Client: A methionine lies at the heart of this site on archaeal translation initiation factor 5A, and I have a nanobody modelled against it.

The target sequence is: METKFAAVTSLRKGSYIVIDDKPCIIKSMDISKTGKHGHAKARIEAIGLIDGQKRVIVKPGHENVPVPIIEKRRAQVLSINEHANIMDMETYETFSAEVDEEIKGQIKEGKQVEYWKISGKNIIKRVV

The starting nanobody is: EVQLVESGGGLVQAGGSLRLSCVASGITLGSKALAWYRQPPGNERDWVATIIRDKTYYADSVKGRFTVSRDNAKNTLYLQMNSLEPEDTATYYCWDFQYEIWGQGTLVTVSS

Where do the two meet?

Consultant: Numbering sequentially along each chain, that methionine is M87, on a strand. The binder's A33, I52 and F97 lie against it, while Y37 and T50 hydrogen-bond to the target's Q76. Binder W47 covers target L78, E109 and G110. All structures and outcomes here come from computer prediction, with no laboratory measurement.

Client: Each mutant changes the incumbent, the best binder so far. What happens with K32L in CDR1 and I52F in CDR2?

Consultant: A large predicted loss. K32 originally rests on the target's Y92 and I52 on M87, but the mutant has no reliable placement. Phenylalanine may be too bulky there, though either mutation could be responsible.

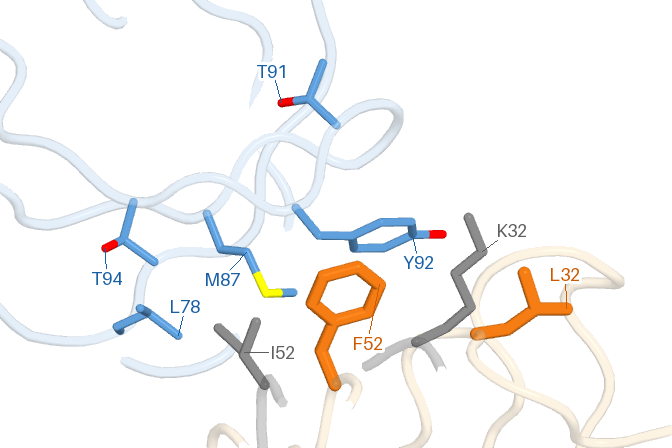
I52F and K32L near target M87 and Y92, with old side chains gray, new ones orange and target residues blue. These views use one predicted model apiece and draw its polar contacts as dashes; the discussion ignores those that don't recur across predictions.

Client: And Y58D in CDR2?

Consultant: It is predicted to be tolerated, without displacing the incumbent. Either side chain only grazes the target's E109, so little seems to depend on it. A new salt bridge from binder E100 to target R74 brings no evident benefit.

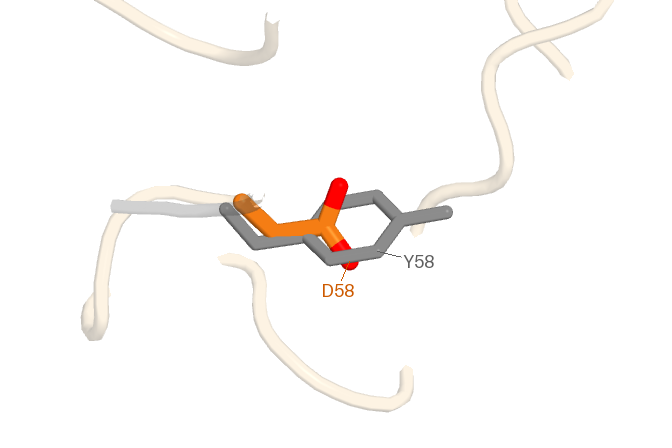
Y58D, with no target residue close enough to be drawn.

Client: What about A33E in CDR1 with R53L in CDR2?

Consultant: The modelled interaction gets much weaker, and no dependable pose emerges. A33 fits against target M87 and Y92, whereas R53 only brushes T91 and Y92. Forcing a charged glutamate into alanine's small, greasy space is a plausible cause, but is not tested alone.

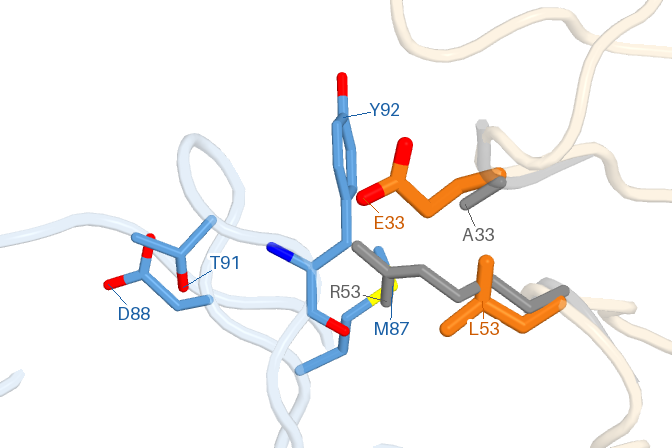
A33E and R53L laid onto the earlier pose, near target M87 and Y92.

Client: T50E in CDR2 with Q98N in CDR3?

Consultant: The pair is predicted to be damaging. T50 hydrogen-bonds to target Q76, and Q98 skims Y92. The mutant's placement is uncertain, so I can only suspect that glutamate is too long and charged for this spot.

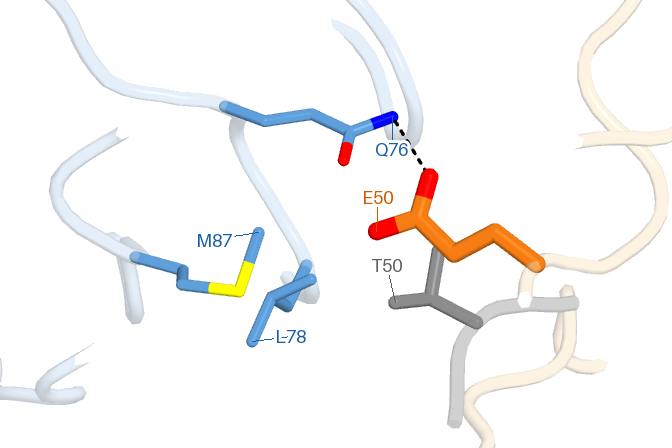
T50E near target Q76, L78 and M87.

Client: How does I52N fare?

Consultant: It is predicted to be advantageous and becomes the incumbent. Asparagine keeps isoleucine's contact with target M87 and adds a hydrogen bond to the backbone of Y92. Its amide probably satisfies a polar group that a hydrocarbon cannot. Binder W47 also reaches Q76, and the E100 salt bridge to R74 appears.

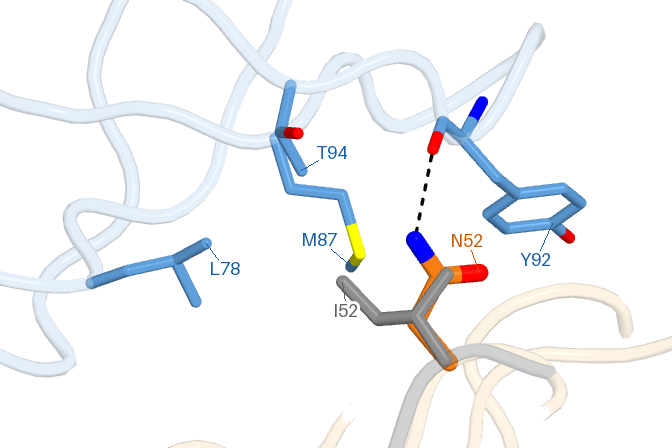
I52N near target M87, Y92 and T94.

Client: K55G in CDR2 with Q98K?

Consultant: A predicted gain, and both mutations carry forward. Position 55 has no steady target contact before or after, and 98 still only skims Y92. However, binder N52 and D54 now hydrogen-bond to target T94, while the E100 salt bridge disappears. Glycine permits unusual backbone angles and may let CDR2 settle against that strand.

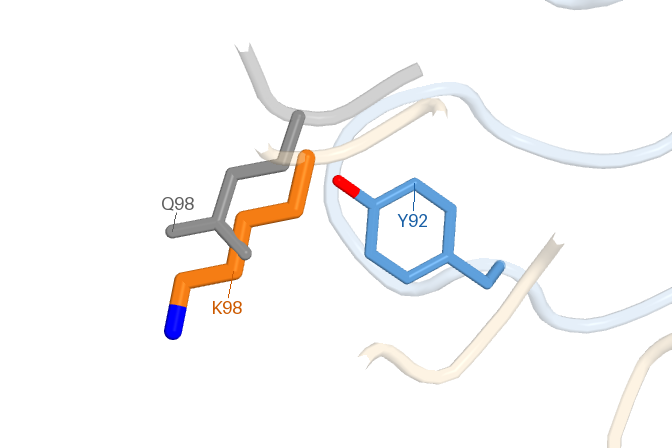
Q98K beside target Y92.

Client: What does Y57L do in CDR2?

Consultant: It is predicted to be severely damaging. Y57 lies across target L78 and T94 and hydrogen-bonds to T94. With leucine, the binder finds no convincing pose. A hydrophobic side chain alone apparently cannot replace the ring and its hydroxyl.

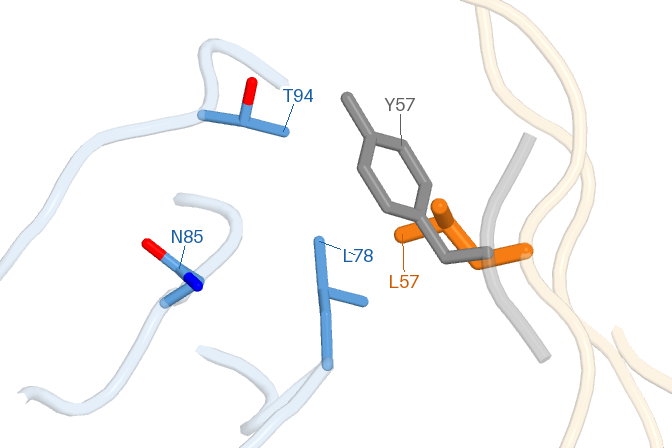
Y57L near target L78, N85 and T94.

Client: K32R together with N52T?

Consultant: The modelled interaction gets far weaker. R32 loses lysine's contact with target Y92. T52 barely reaches M87 and T94 and lacks asparagine's hydrogen bonds, and binder D54 lets go of the T94 backbone. Threonine is polar but perhaps too short, although the mutations are not separated here.

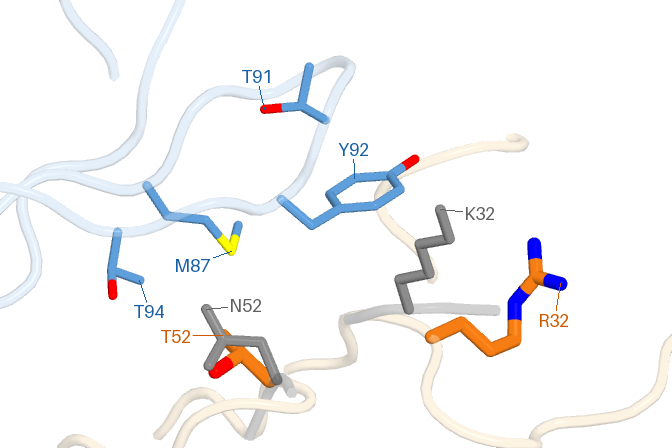
N52T and K32R near target M87, Y92 and T94.

Client: T50P and Y57F, plus F97M in CDR3?

Consultant: A large predicted loss, with no trustworthy pose. Proline removes the hydroxyl available to target Q76, phenylalanine removes the one bonding to T94, and methionine replaces a ring touching Q76, M87, M89 and Y92. Any of these could hurt.

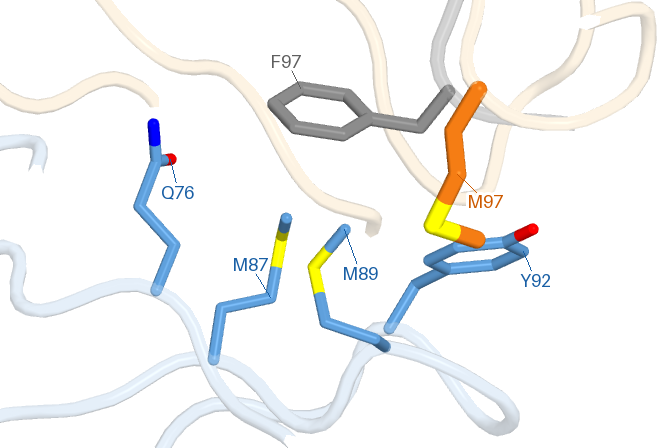
F97M laid onto the earlier pose, near target Q76, M87, M89 and Y92.

Client: T50N, D54Y and Y57H, all in CDR2?

Consultant: The modelled interaction gets weaker. N50 keeps the hydrogen bond to target Q76 but loses contact with L78 and M87. Y54 leans on Y92 and E93, abandoning aspartate's bonds to T94. H57 still touches L78 and T94, without a hydrogen bond. The new contacts seem a poor trade for that polar network.

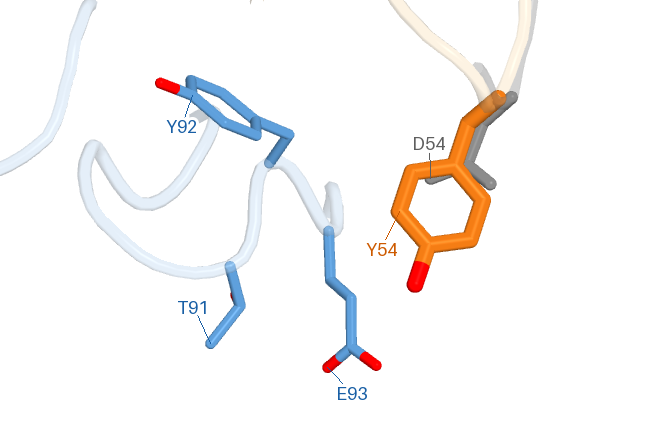
D54Y near target Y92 and E93, with the old binder laid onto the new pose.

Client: What if K98Q restores the original glutamine?

Consultant: The change is predicted to be tolerated, and the incumbent keeps K98. Both residues merely brush target Y92, and W47 losing touch with Q76 has little apparent cost. This suggests K55G supplies most of the earlier pair's predicted gain.

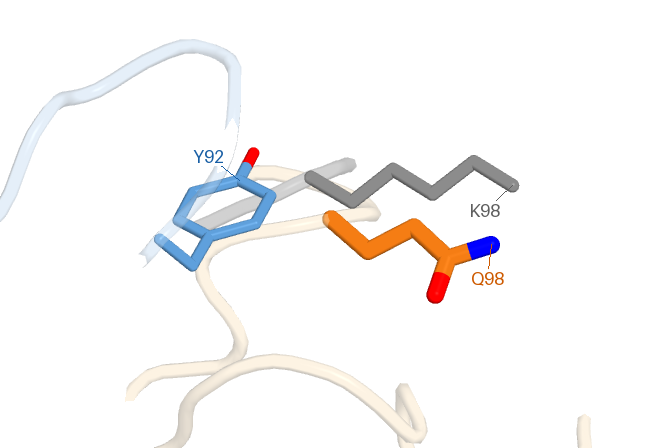
K98Q beside target Y92.

Client: And F97L?

Consultant: A large predicted loss. Leucine retains target M87 and M89 but loses phenylalanine's contacts with Q76 and Y92. A broad, flat ring seems necessary to span this patch.

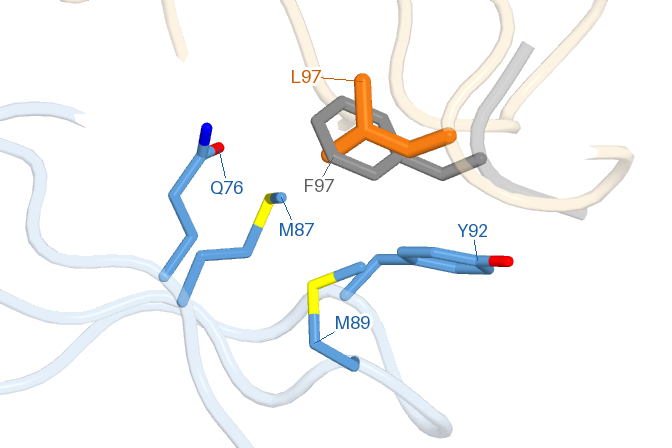
F97L near target Q76, M87, M89 and Y92.

Client: N52A with F97D?

Consultant: They are predicted to be highly damaging, leaving the binder without a credible placement. Alanine cannot make asparagine's side-chain hydrogen bonds to target Y92 and T94, and aspartate puts a charge where a ring meets M87 and M89. Both are plausible causes.

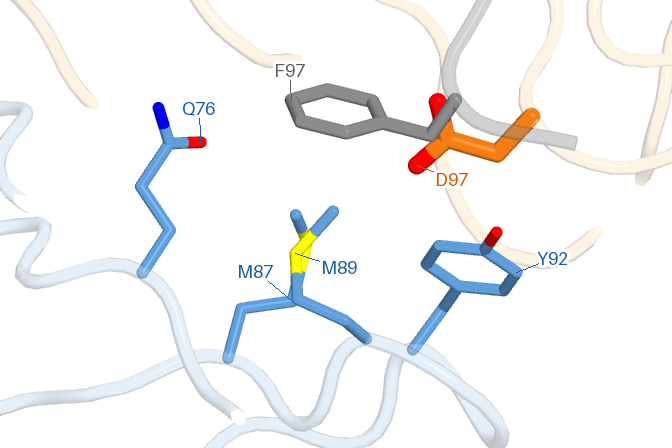
F97D near target Q76, M87, M89 and Y92.

Client: How about K32R, Y58H and F97Y?

Consultant: The modelled interaction gets stronger, and all three enter the incumbent. Y97 keeps phenylalanine's contacts and adds a hydrogen bond to target Q76, while binder T50 gives up its own. R32 leaves Y92, K98 settles against it, and H58 only grazes L78. The new hydroxyl is an attractive explanation, but is not isolated. K32R evidently can be accommodated, which casts suspicion on N52T in their earlier pairing.

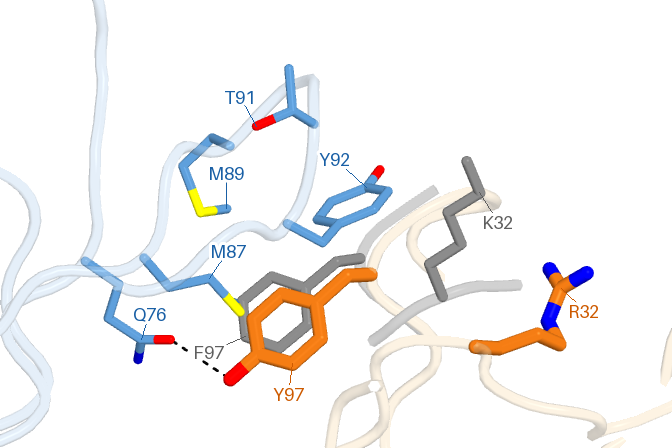
F97Y and K32R near target Q76, M87, M89 and Y92.

Client: N52T, Y57S and Y97W?

Consultant: A large predicted loss, and the pose shifts. T52 touches target M87 and Y92 without hydrogen bonding, and S57 leaves T94 and scarcely reaches L78. W97 contacts A75, Q76, M89 and Q112, losing M87 and Y92. Binder Y37 swaps Q76 for G110 and Q112. A larger ring combined with a loosened CDR2 may push the binder out of position.

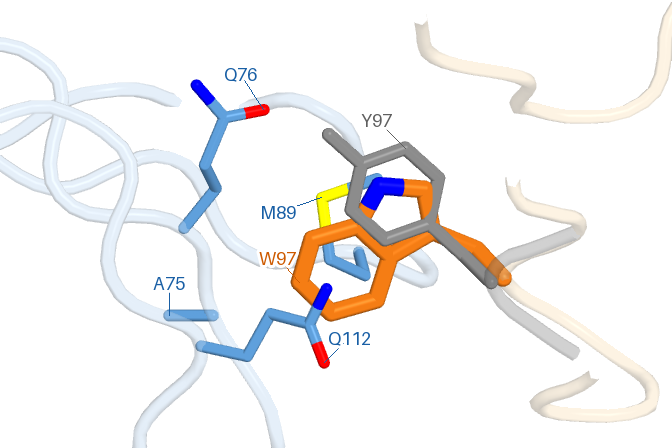
Y97W near target A75, Q76, M89 and Q112, with the old binder laid onto the new pose.

Client: Y97L by itself?

Consultant: The modelled interaction gets much weaker. Leucine touches target Q76 and M89 but loses M87, Y92 and the hydrogen bond to Q76. Binder N52 also loses its hydrogen bonds, and new ones elsewhere do not compensate. The ring at 97 may therefore help hold CDR2 in place too.

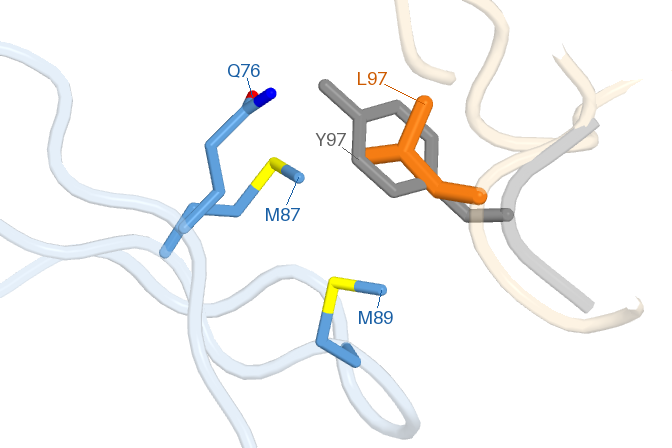
Y97L near target Q76, M87 and M89, with the old binder laid onto the new pose.

Client: D54I with Y57R?

Consultant: These are predicted to be very damaging, and the pose becomes unreliable. Both original residues hydrogen-bond to target T94. Isoleucine's side chain cannot do that, and flexible, charged arginine is probably a poor substitute for a ring against L78. Their separate effects are unknown.

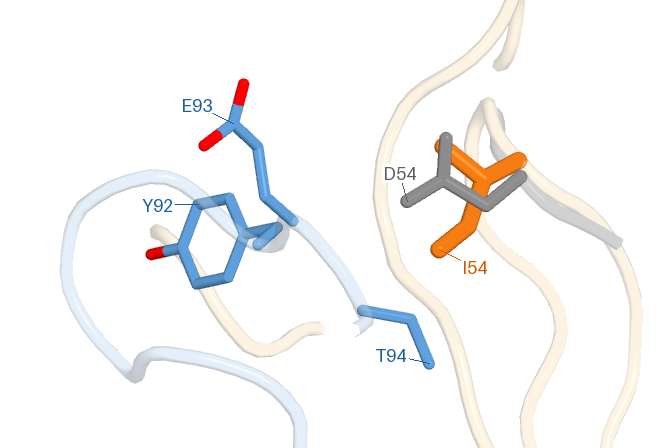
D54I laid onto the earlier pose, near target Y92, E93 and T94.

Client: N52K, D54S and Y57D?

Consultant: A predicted loss. K52 still touches target M87 and D57 touches L78, while S54 only brushes Y92. None keeps its predecessor's hydrogen bonding to T94 or the Y92 backbone. Polarity seems insufficient without the appropriate length and shape.

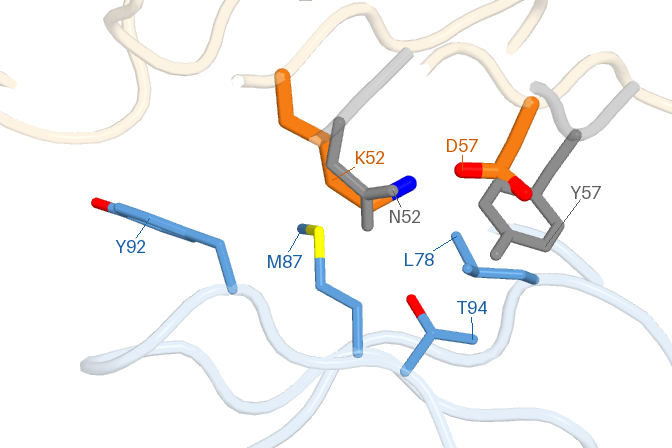
N52K and Y57D near target L78, M87, Y92 and T94.

Client: And Y57I and A59N in CDR2, with K98V?

Consultant: The modelled interaction gets far weaker. I57 keeps target L78 but loses T94. N59 grazes E109 as alanine does, and V98 keeps the contact with Y92, while binder A33 and D60 loosen from M87 and E109. Losing Y57 is the likeliest cause, given Y57L, but the others may contribute.

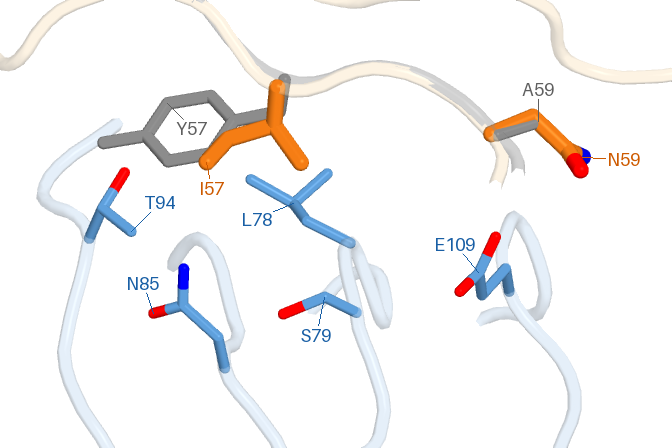
Y57I and A59N near target L78, T94 and E109.

Client: Which design comes out best?

Consultant: The incumbent carrying K32R, I52N, K55G, Y58H, F97Y and Q98K. It shows a large predicted gain over the start, with moderate confidence in the modelled interface.

Its sequence is: EVQLVESGGGLVQAGGSLRLSCVASGITLGSRALAWYRQPPGNERDWVATINRDGTYHADSVKGRFTVSRDNAKNTLYLQMNSLEPEDTATYYCWDYKYEIWGQGTLVTVSS

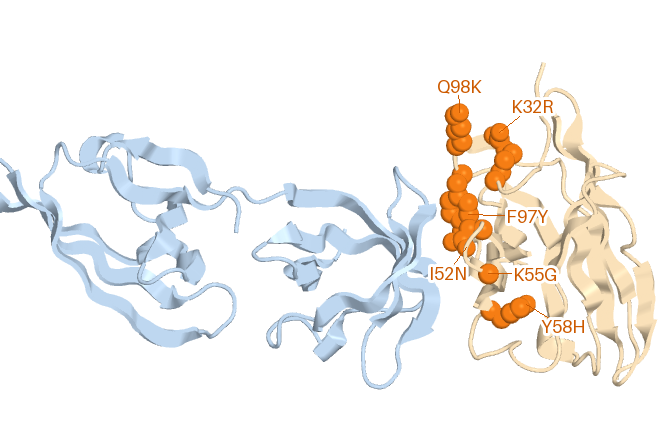
The final complex, with the target pale blue, the binder pale orange and side chains that differ from the start as orange spheres.

Client: So what does this target want from a binder?

Consultant: The predictions favor aromatic cover over its hydrophobic strand surface, edged with well-placed hydrogen bonds. Binder position 97 needs a ring spanning target Q76, M87, M89 and Y92, with tyrosine also able to bond to Q76. Position 57 favors tyrosine, covering L78 and bonding to T94. Asparagine at 52 reaches the Y92 backbone and T94, supported by aspartate at 54 and probably glycine at 55.

The best model also keeps compact A33 and T50 against M87, and framework Y37, W47 and D60 against Q76, L78 and E109 respectively. Positions 58 and 98 look more permissive. The predictions argue against leucine at 57 or 97 and, less directly, against glutamate at 33 or 50 and any exchange that sacrifices CDR2's hydrogen bonds to T94 and the Y92 backbone.